The target is the HypC/HybG/HupF family hydrogenase formation chaperone from Thermus.

Target sequence: MCLAIPGRIVELLDENDHFAVVEVAGVRRKINVDLLKQEGVRPGDWVLIHVGFAMSKVSEEQAQAQLRLLAMLDEEAQAVEEVQGYRFD

Starting minibinder sequence: PEDELLSPAETERLAREFLRRIDSLPNASPEAKRSFRDLVRWMRRSGISRRLFRLFRRALRQYQ

Structure prediction before any mutation:
């Protein structure tokens, strides 16, 4: 399964709750929440996002742990590029 | 278990059926239809779990 990205629901956009504004790493995106309709979502909830969909709800603790892991992986990728000496755009 | 992927043949059959159904939904906005199609195309390449199949089918039924 591909890596899902955590985000926090900021607001619900639609009377029927098709979409929500979700904050992902400081950027707000419009995410389809239809898969979570029966469970329900509210502003402040953390969700895992894949392919423009909120796939599941998670605790804030789990979301923050996953964000830290993603940040560490990004830092390692940048360090590897510097060691290899490539400077392509 | 419900997290197991369906076979490749079943996945392909269901993906084609879902795309056809999305095109004919009378009560979904063009934006929602686009998001549904994107998810189906990803599932077609990656596989459909039984859980995801049930959730997606339920979501589509809301707009039939």
């Amino acid at each position: 399964m591909c890596l899902a990205i955590p985000g926090r629901i900021v607001e619900l956009l639609d009377e029927n709750d098709h979409f929500a504004v979700v904050e992902v790493a400081g950027v707000r995106r419009k995410i389809n929440v239809d898969l979570l309709k029966q469970e329900g979502v509210r502003p402040g909830d953390w969700v895992l996002i894949h392919v423009g969909f909120a796939m599941s709800k998670v605790s804030e603790e789990q979301a923050q742990a996953q964000l830290r892991l993603l940040a560490m992986l990004d830092e390692e990728a940048q360090a590897v590029e510097e060691v290899q000496g490539y400077r392509f755009d | 278990p419900e997290d197991e992927l369906l076979s490749p043949a079943e996945t392909e059959r269901l993906a084609r059926e879902f795309l056809r159904r999305i095109d004919s939904l009378p009560n979904a906005s063009p934006e929602a239809k686009r998001s549904f199609r994107d998810l189906v195309r990803w599932m077609r390449r990656s596989g459909i779990s039984r859980r995801l199949f049930r959730l997606f089918r339920r979501a589509l039924r809301q707009y039939q």

All the structures and binding outcomes here come from computation, and none has been measured.

The first mutant carries Ser35→Pro and Tyr63→Gly. In the binder's second helix, Ser35 hydrogen-bonds to target Asn32 and touches Phe53; in its third, Tyr63 hydrogen-bonds to target His18 and Asp34. The mutant ranks worse than the start and has no reliable docked position. Proline and glycine both tend to destabilize helices, and neither can keep those bonds, so either could be responsible.

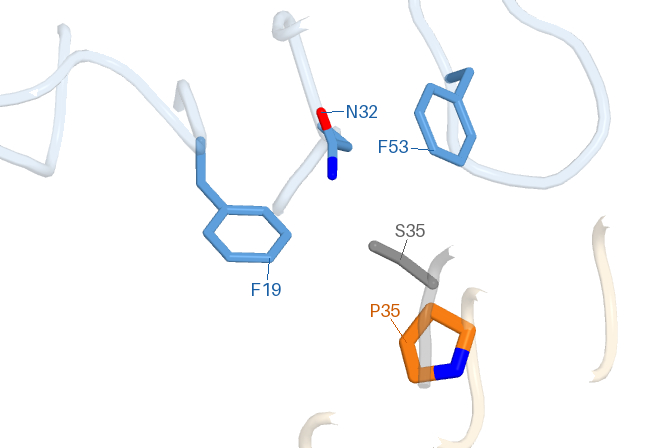
Ser35→Pro overlaid on the earlier pose, with the old side chain gray, the new one orange, and target Phe19, Asn32 and Phe53 blue. Here and below, any dashes link polar atoms that lie close in one sampled model; the description keeps to bonds found in a majority of the models.

Ser35→His alone replaces the same small residue beside target Asn32 and Phe53. It comes out behind in the prediction, with its placement uncertain. In these surroundings, the larger ring may fail to find contacts that make up for serine's.

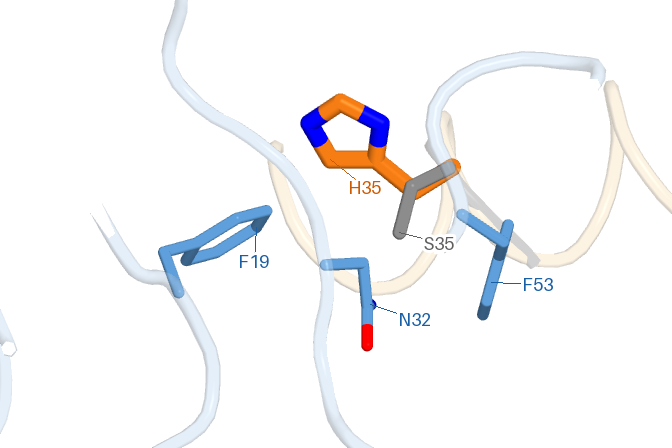
Ser35→His on the earlier pose, near target Phe19, Asn32 and Phe53.

Ala32→Ile and Phe56→Trp enlarge binder residues that touch target Phe19 and Leu35, respectively. The pair underperforms in silico and yields no dependable complex. Branched isoleucine may suit the helix poorly, or tryptophan may crowd the interface.

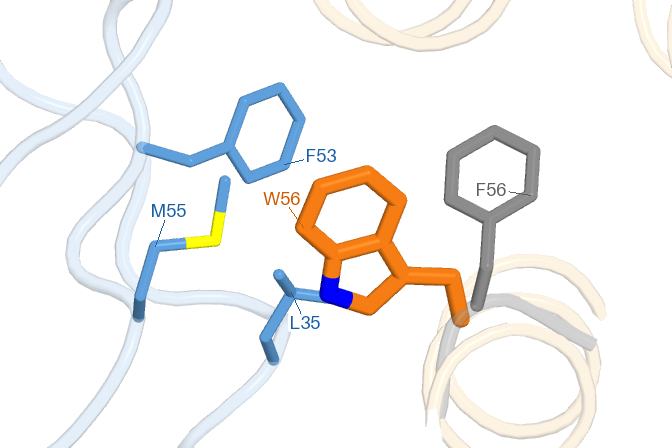
Phe56→Trp on the earlier pose, near target Leu35, Phe53 and Met55.

Leu39→Phe and Trp42→Val alter the second helix, where Leu39 rests against target Phe53, and Trp42 touches target Val51 and hydrogen-bonds to His50. Together they are expected to hurt, so the start remains the running best. No clear binding mode emerges, but valine can supply neither tryptophan's broad surface nor its hydrogen bond, a plausible cost.

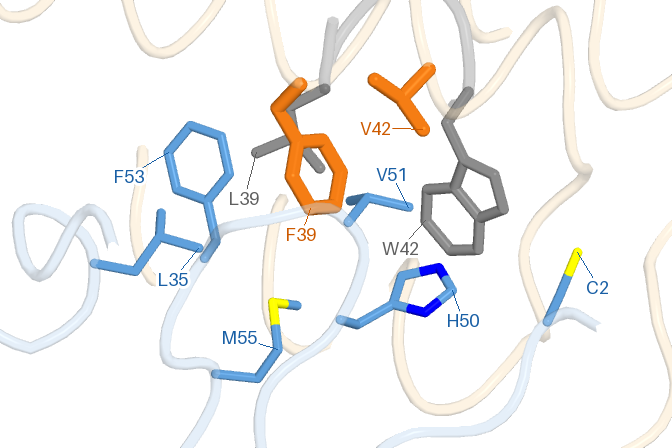
Leu39→Phe and Trp42→Val, with target His50, Val51, Phe53 and Met55.

Ala32→Met changes the contact with target Phe19, while Asp38→Arg replaces a residue that only grazes target Val51. This mutant ranks better and becomes the running best. Met32 still meets Phe19, and Arg38 has no steady partner. Elsewhere, binder Trp42 reaches target Met55, binder Arg51 hydrogen-bonds to that methionine's backbone, and binder Gln62 bonds to target Lys37. Binder Glu31 loses target Phe19 and its salt bridge to Lys30. The binder seems to settle differently, though neither substitution can be credited alone.

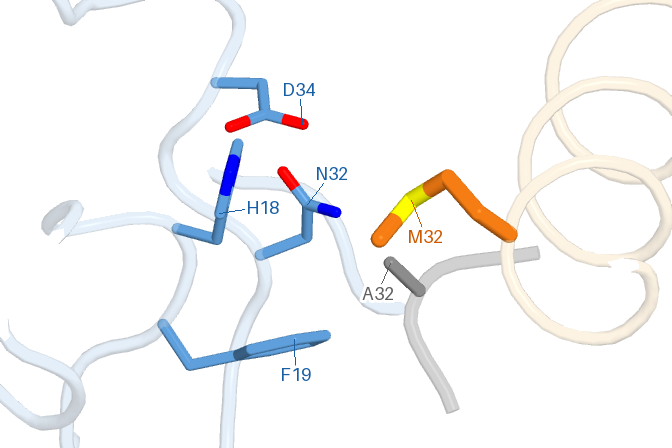
Ala32→Met, with target His18, Phe19, Asn32 and Asp34.

On this background, Glu31→Arg changes a residue now without a steady contact, and Ser35→His changes one lying against target Phe53. The mutant comes out far behind in the prediction. Without a trustworthy structure, contacts cannot show which substitution is at fault.

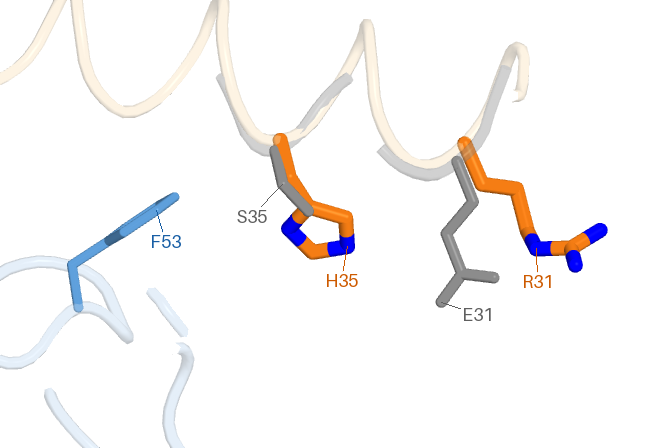
Ser35→His and Glu31→Arg on the earlier pose, with target Phe53.

The next mutant takes only Ser35→His, again beside target Phe53. It ranks far worse than the running best and cannot be placed reliably. Histidine is thus enough to cause a large setback here, without Arg31.

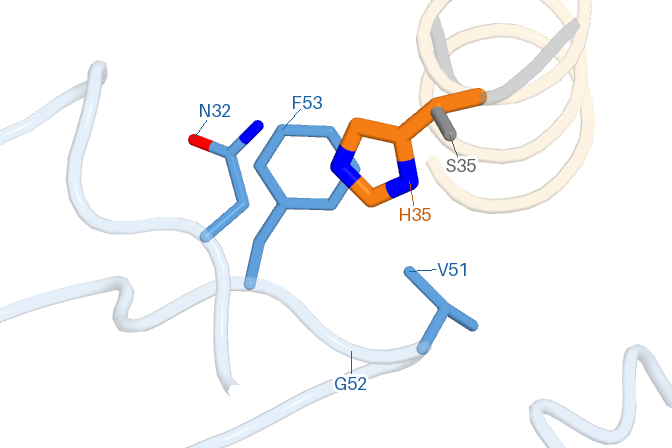
Ser35→His on the earlier pose, near target Asn32, Val51, Gly52 and Phe53.

Tyr63→Phe removes the hydroxyl from the side chain that bonds to target His18 and Asp34. The mutant is expected to be a much weaker binder, and its docking is unresolved. Since the ring remains, the hydroxyl's hydrogen bonds are probably what matters.

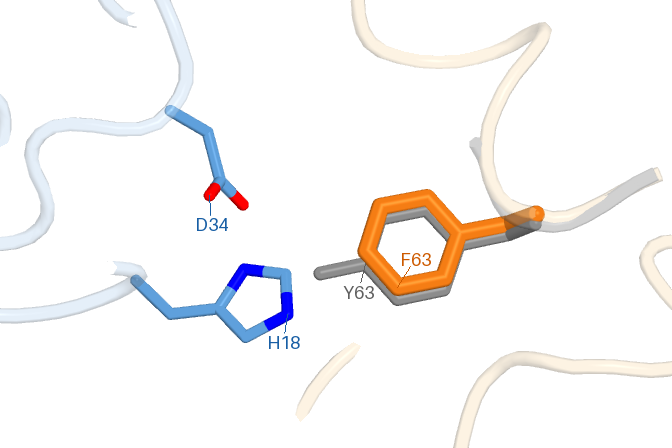
Tyr63→Phe on the earlier pose, near target His18 and Asp34.

Leu52→Ala shortens a third-helix residue that sits against target Met55. It underperforms badly in silico, giving no convincing complex. Alanine probably leaves a hollow in the hydrophobic packing, which may also loosen the binder's own fold.

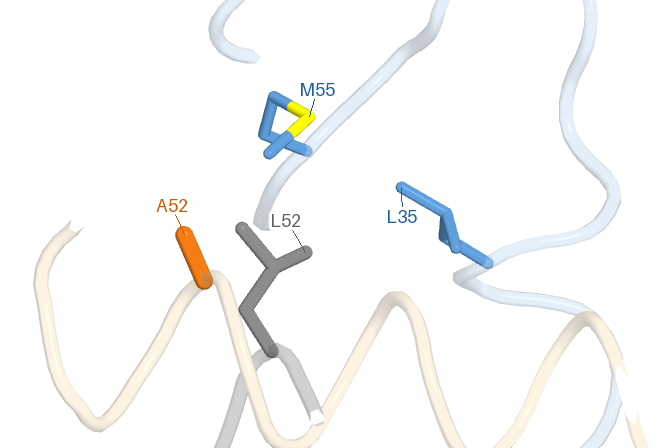
Leu52→Ala, with target Leu35 and Met55.

Ser35→His and Phe36→Tyr change neighbors that both touch target Phe53. The pair ranks far better and is carried forward. His35 lies against target Phe53 and Phe88 and hydrogen-bonds to the backbone of Arg87. Tyr36 keeps the Phe53 contact and adds a hydrogen bond to target Asp34. Binder Glu31 and Met32 gain contacts with target Asp89 and His18, while binder Phe56 and Gln62 let go of target Leu35 and Lys37. Histidine alone fares poorly on this background, so tyrosine's new bond may hold the helix where histidine can fit. Tyr36 is not tested alone, which leaves histidine's share unknown.

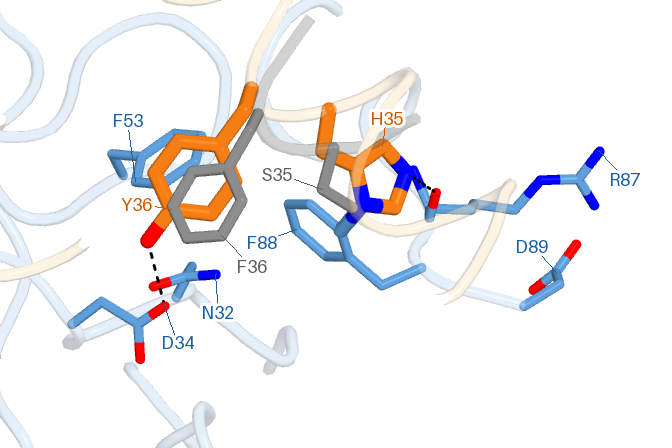
Ser35→His and Phe36→Tyr, with target Asp34, Phe53, Arg87 and Phe88.

Trp42→Arg replaces a ring touching target Cys2, His50, Val51 and Met55, and Leu55→Phe enlarges a contact with target Leu35. The mutant falls far behind in the prediction, with no settled binding mode. Putting a charge on tryptophan's largely nonpolar patch is a likely cause, though phenylalanine may contribute.

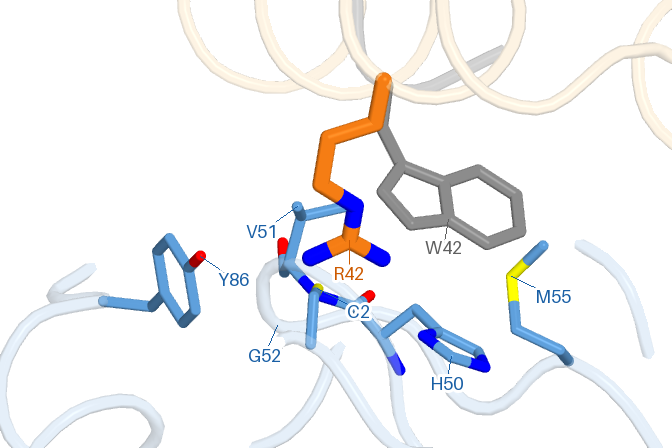
Trp42→Arg on the earlier pose, near target Cys2, His50, Val51 and Met55.

Ala59→Arg lengthens a third-helix residue that lies against target Asp34. It is expected to hurt greatly, and the binder's position becomes uncertain. Arginine could in principle pair with aspartate, but this spot probably has room only for something small.

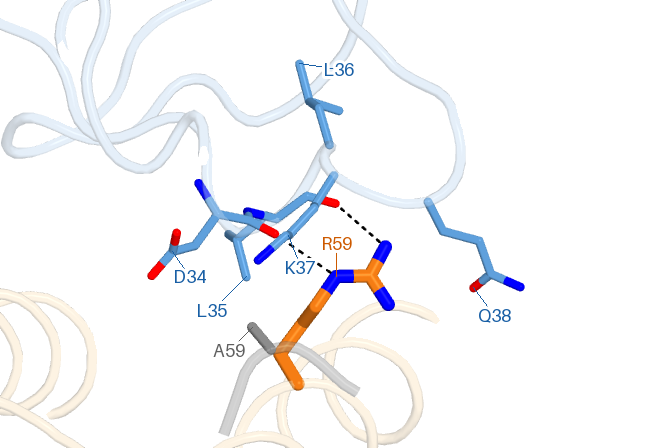
Ala59→Arg, with target Asp34, Leu35, Lys37 and Gln38.

Tyr36→Phe and Tyr63→Arg replace both tyrosines that hydrogen-bond to target Asp34. This mutant ranks far worse and lacks a credible docked structure. Losing those bonds is the likely reason, although the cost of Phe36 cannot be separated from that of Arg63.

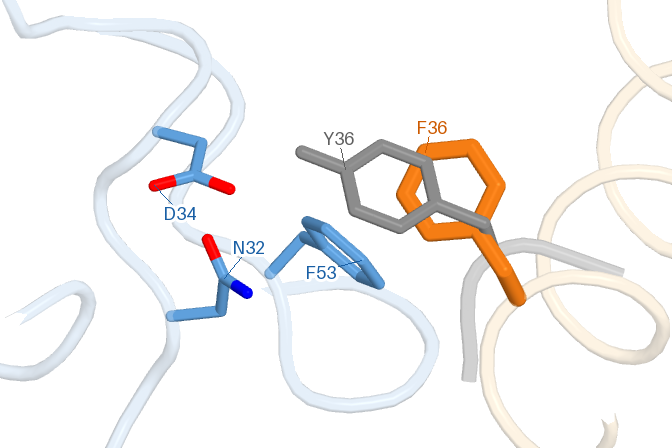
Tyr36→Phe on the earlier pose, near target Asn32, Asp34 and Phe53.

Tyr63→Asp puts an acid in place of the ring contacting target His18 and Asp34. It underperforms by a wide margin in silico, leaving no reliable contacts to inspect. Aspartate is probably too short to bridge those partners, and Asp34 may repel it.

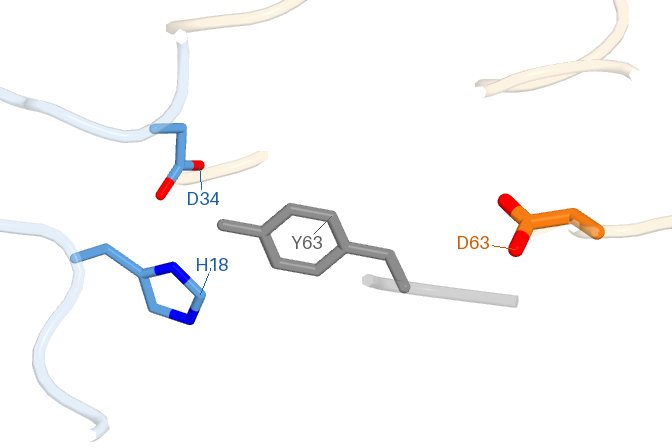
Tyr63→Asp on the earlier pose, near target His18 and Asp34.

Leu39→Ala trims a residue nestled among target Val51, Phe53 and Met55, while Leu55→Tyr changes the contact with target Leu35. The result is expected to be a weaker binder. Ala39 retains only Phe53, and Tyr55 scarcely reaches Leu35. Binder Phe56 picks up target Leu35 and Phe53, and binder Glu31 trades target Asp89 for a salt bridge with Lys30. These gains apparently do not repay the lost leucine packing.

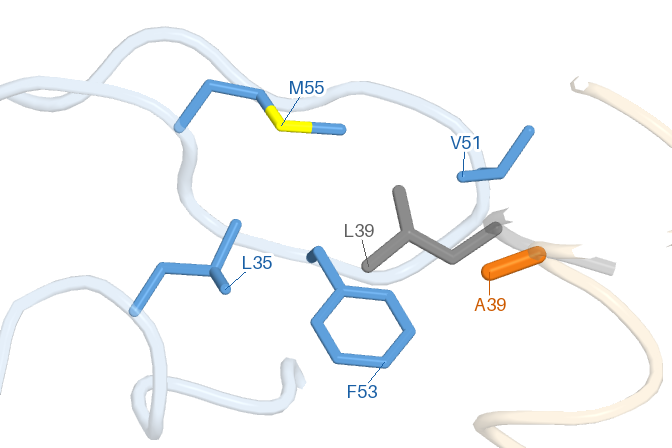
Leu39→Ala, with target Leu35, Val51, Phe53 and Met55.

Glu31→Arg reverses the charge of a residue that touches target Phe88 and bonds to the backbone of Asp89, close to that residue's acidic side chain. It outperforms the running best in silico and takes its place. Arg31 keeps only the Phe88 contact and forms no salt bridge, so relief of repulsion is the likeliest explanation. Its earlier appearance was alongside His35 without Tyr36, a combination that could have masked any benefit.

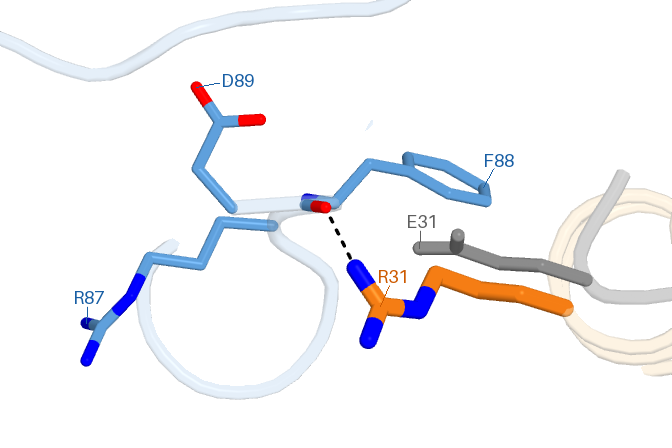
Glu31→Arg, with target Arg87, Phe88 and Asp89.

Arg31→His alters that contact with target Phe88, and Arg45→Lys changes a residue just brushing target Cys2. The mutant ranks about the same, and the running best stays. His31 skims target Phe19, while Lys45 finds no lasting partner. This fits the idea that shedding the negative charge at binder position 31 matters more than having arginine.

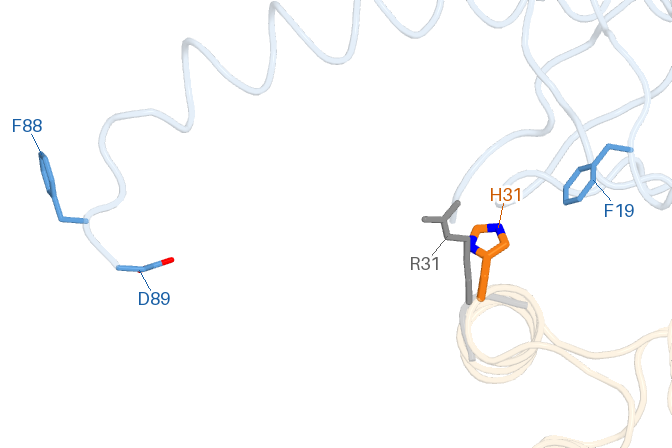
Arg31→His, with target Phe19, Phe88 and Asp89.

Tyr63→Lys offers an amine in place of the hydroxyl bonded to target His18 and Asp34. It comes out far behind in the prediction, without a well-defined complex. Although its charge complements Asp34, flexible lysine probably cannot reproduce the geometry of a hydroxyl held on a rigid ring.

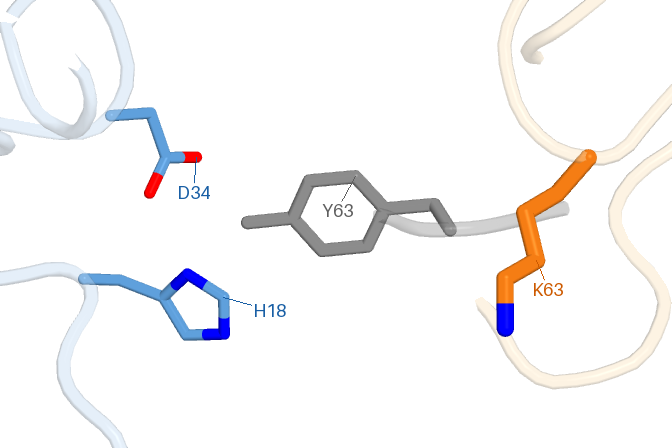
Tyr63→Lys on the earlier pose, near target His18 and Asp34.

The best design overall carries Glu31→Arg, Ala32→Met, Ser35→His, Phe36→Tyr and Asp38→Arg. It ranks far better than the start, and its interface is predicted with confidence.

Final sequence: PEDELLSPAETERLAREFLRRIDSLPNASPRMKRHYRRLVRWMRRSGISRRLFRLFRRALRQYQ

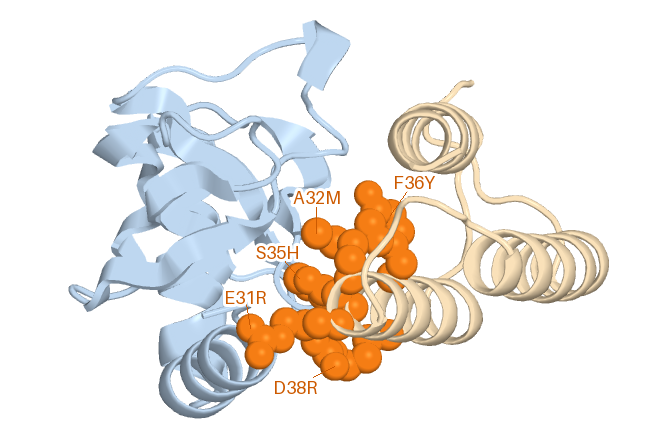
The final complex, with the target pale blue, the binder pale orange and side chains that differ from the start as orange spheres.

The predictions favor a binder with tyrosines at positions 36 and 63, both hydrogen-bonded to target Asp34, the latter also to His18, and with a small alanine at 59. They favor hydrophobic packing from binder Leu39, Trp42, Leu52 and Leu55 across target Leu35, Val51, Phe53 and Met55, though only Leu52 is tested singly. Binder Met32 and His35 meet target Phe88, and His35 ends up bonded to the backbone of target Val51, but this histidine is favored only alongside Tyr36. Binder Arg38, Arg51 and Arg58 contact target Tyr86, Glu39 and Gln38, respectively, with their individual value untested. The predictions argue against an acid at binder position 31 near target Asp89, bulk at 59, trimming the hydrophobic side chains, and every replacement tried for Tyr63.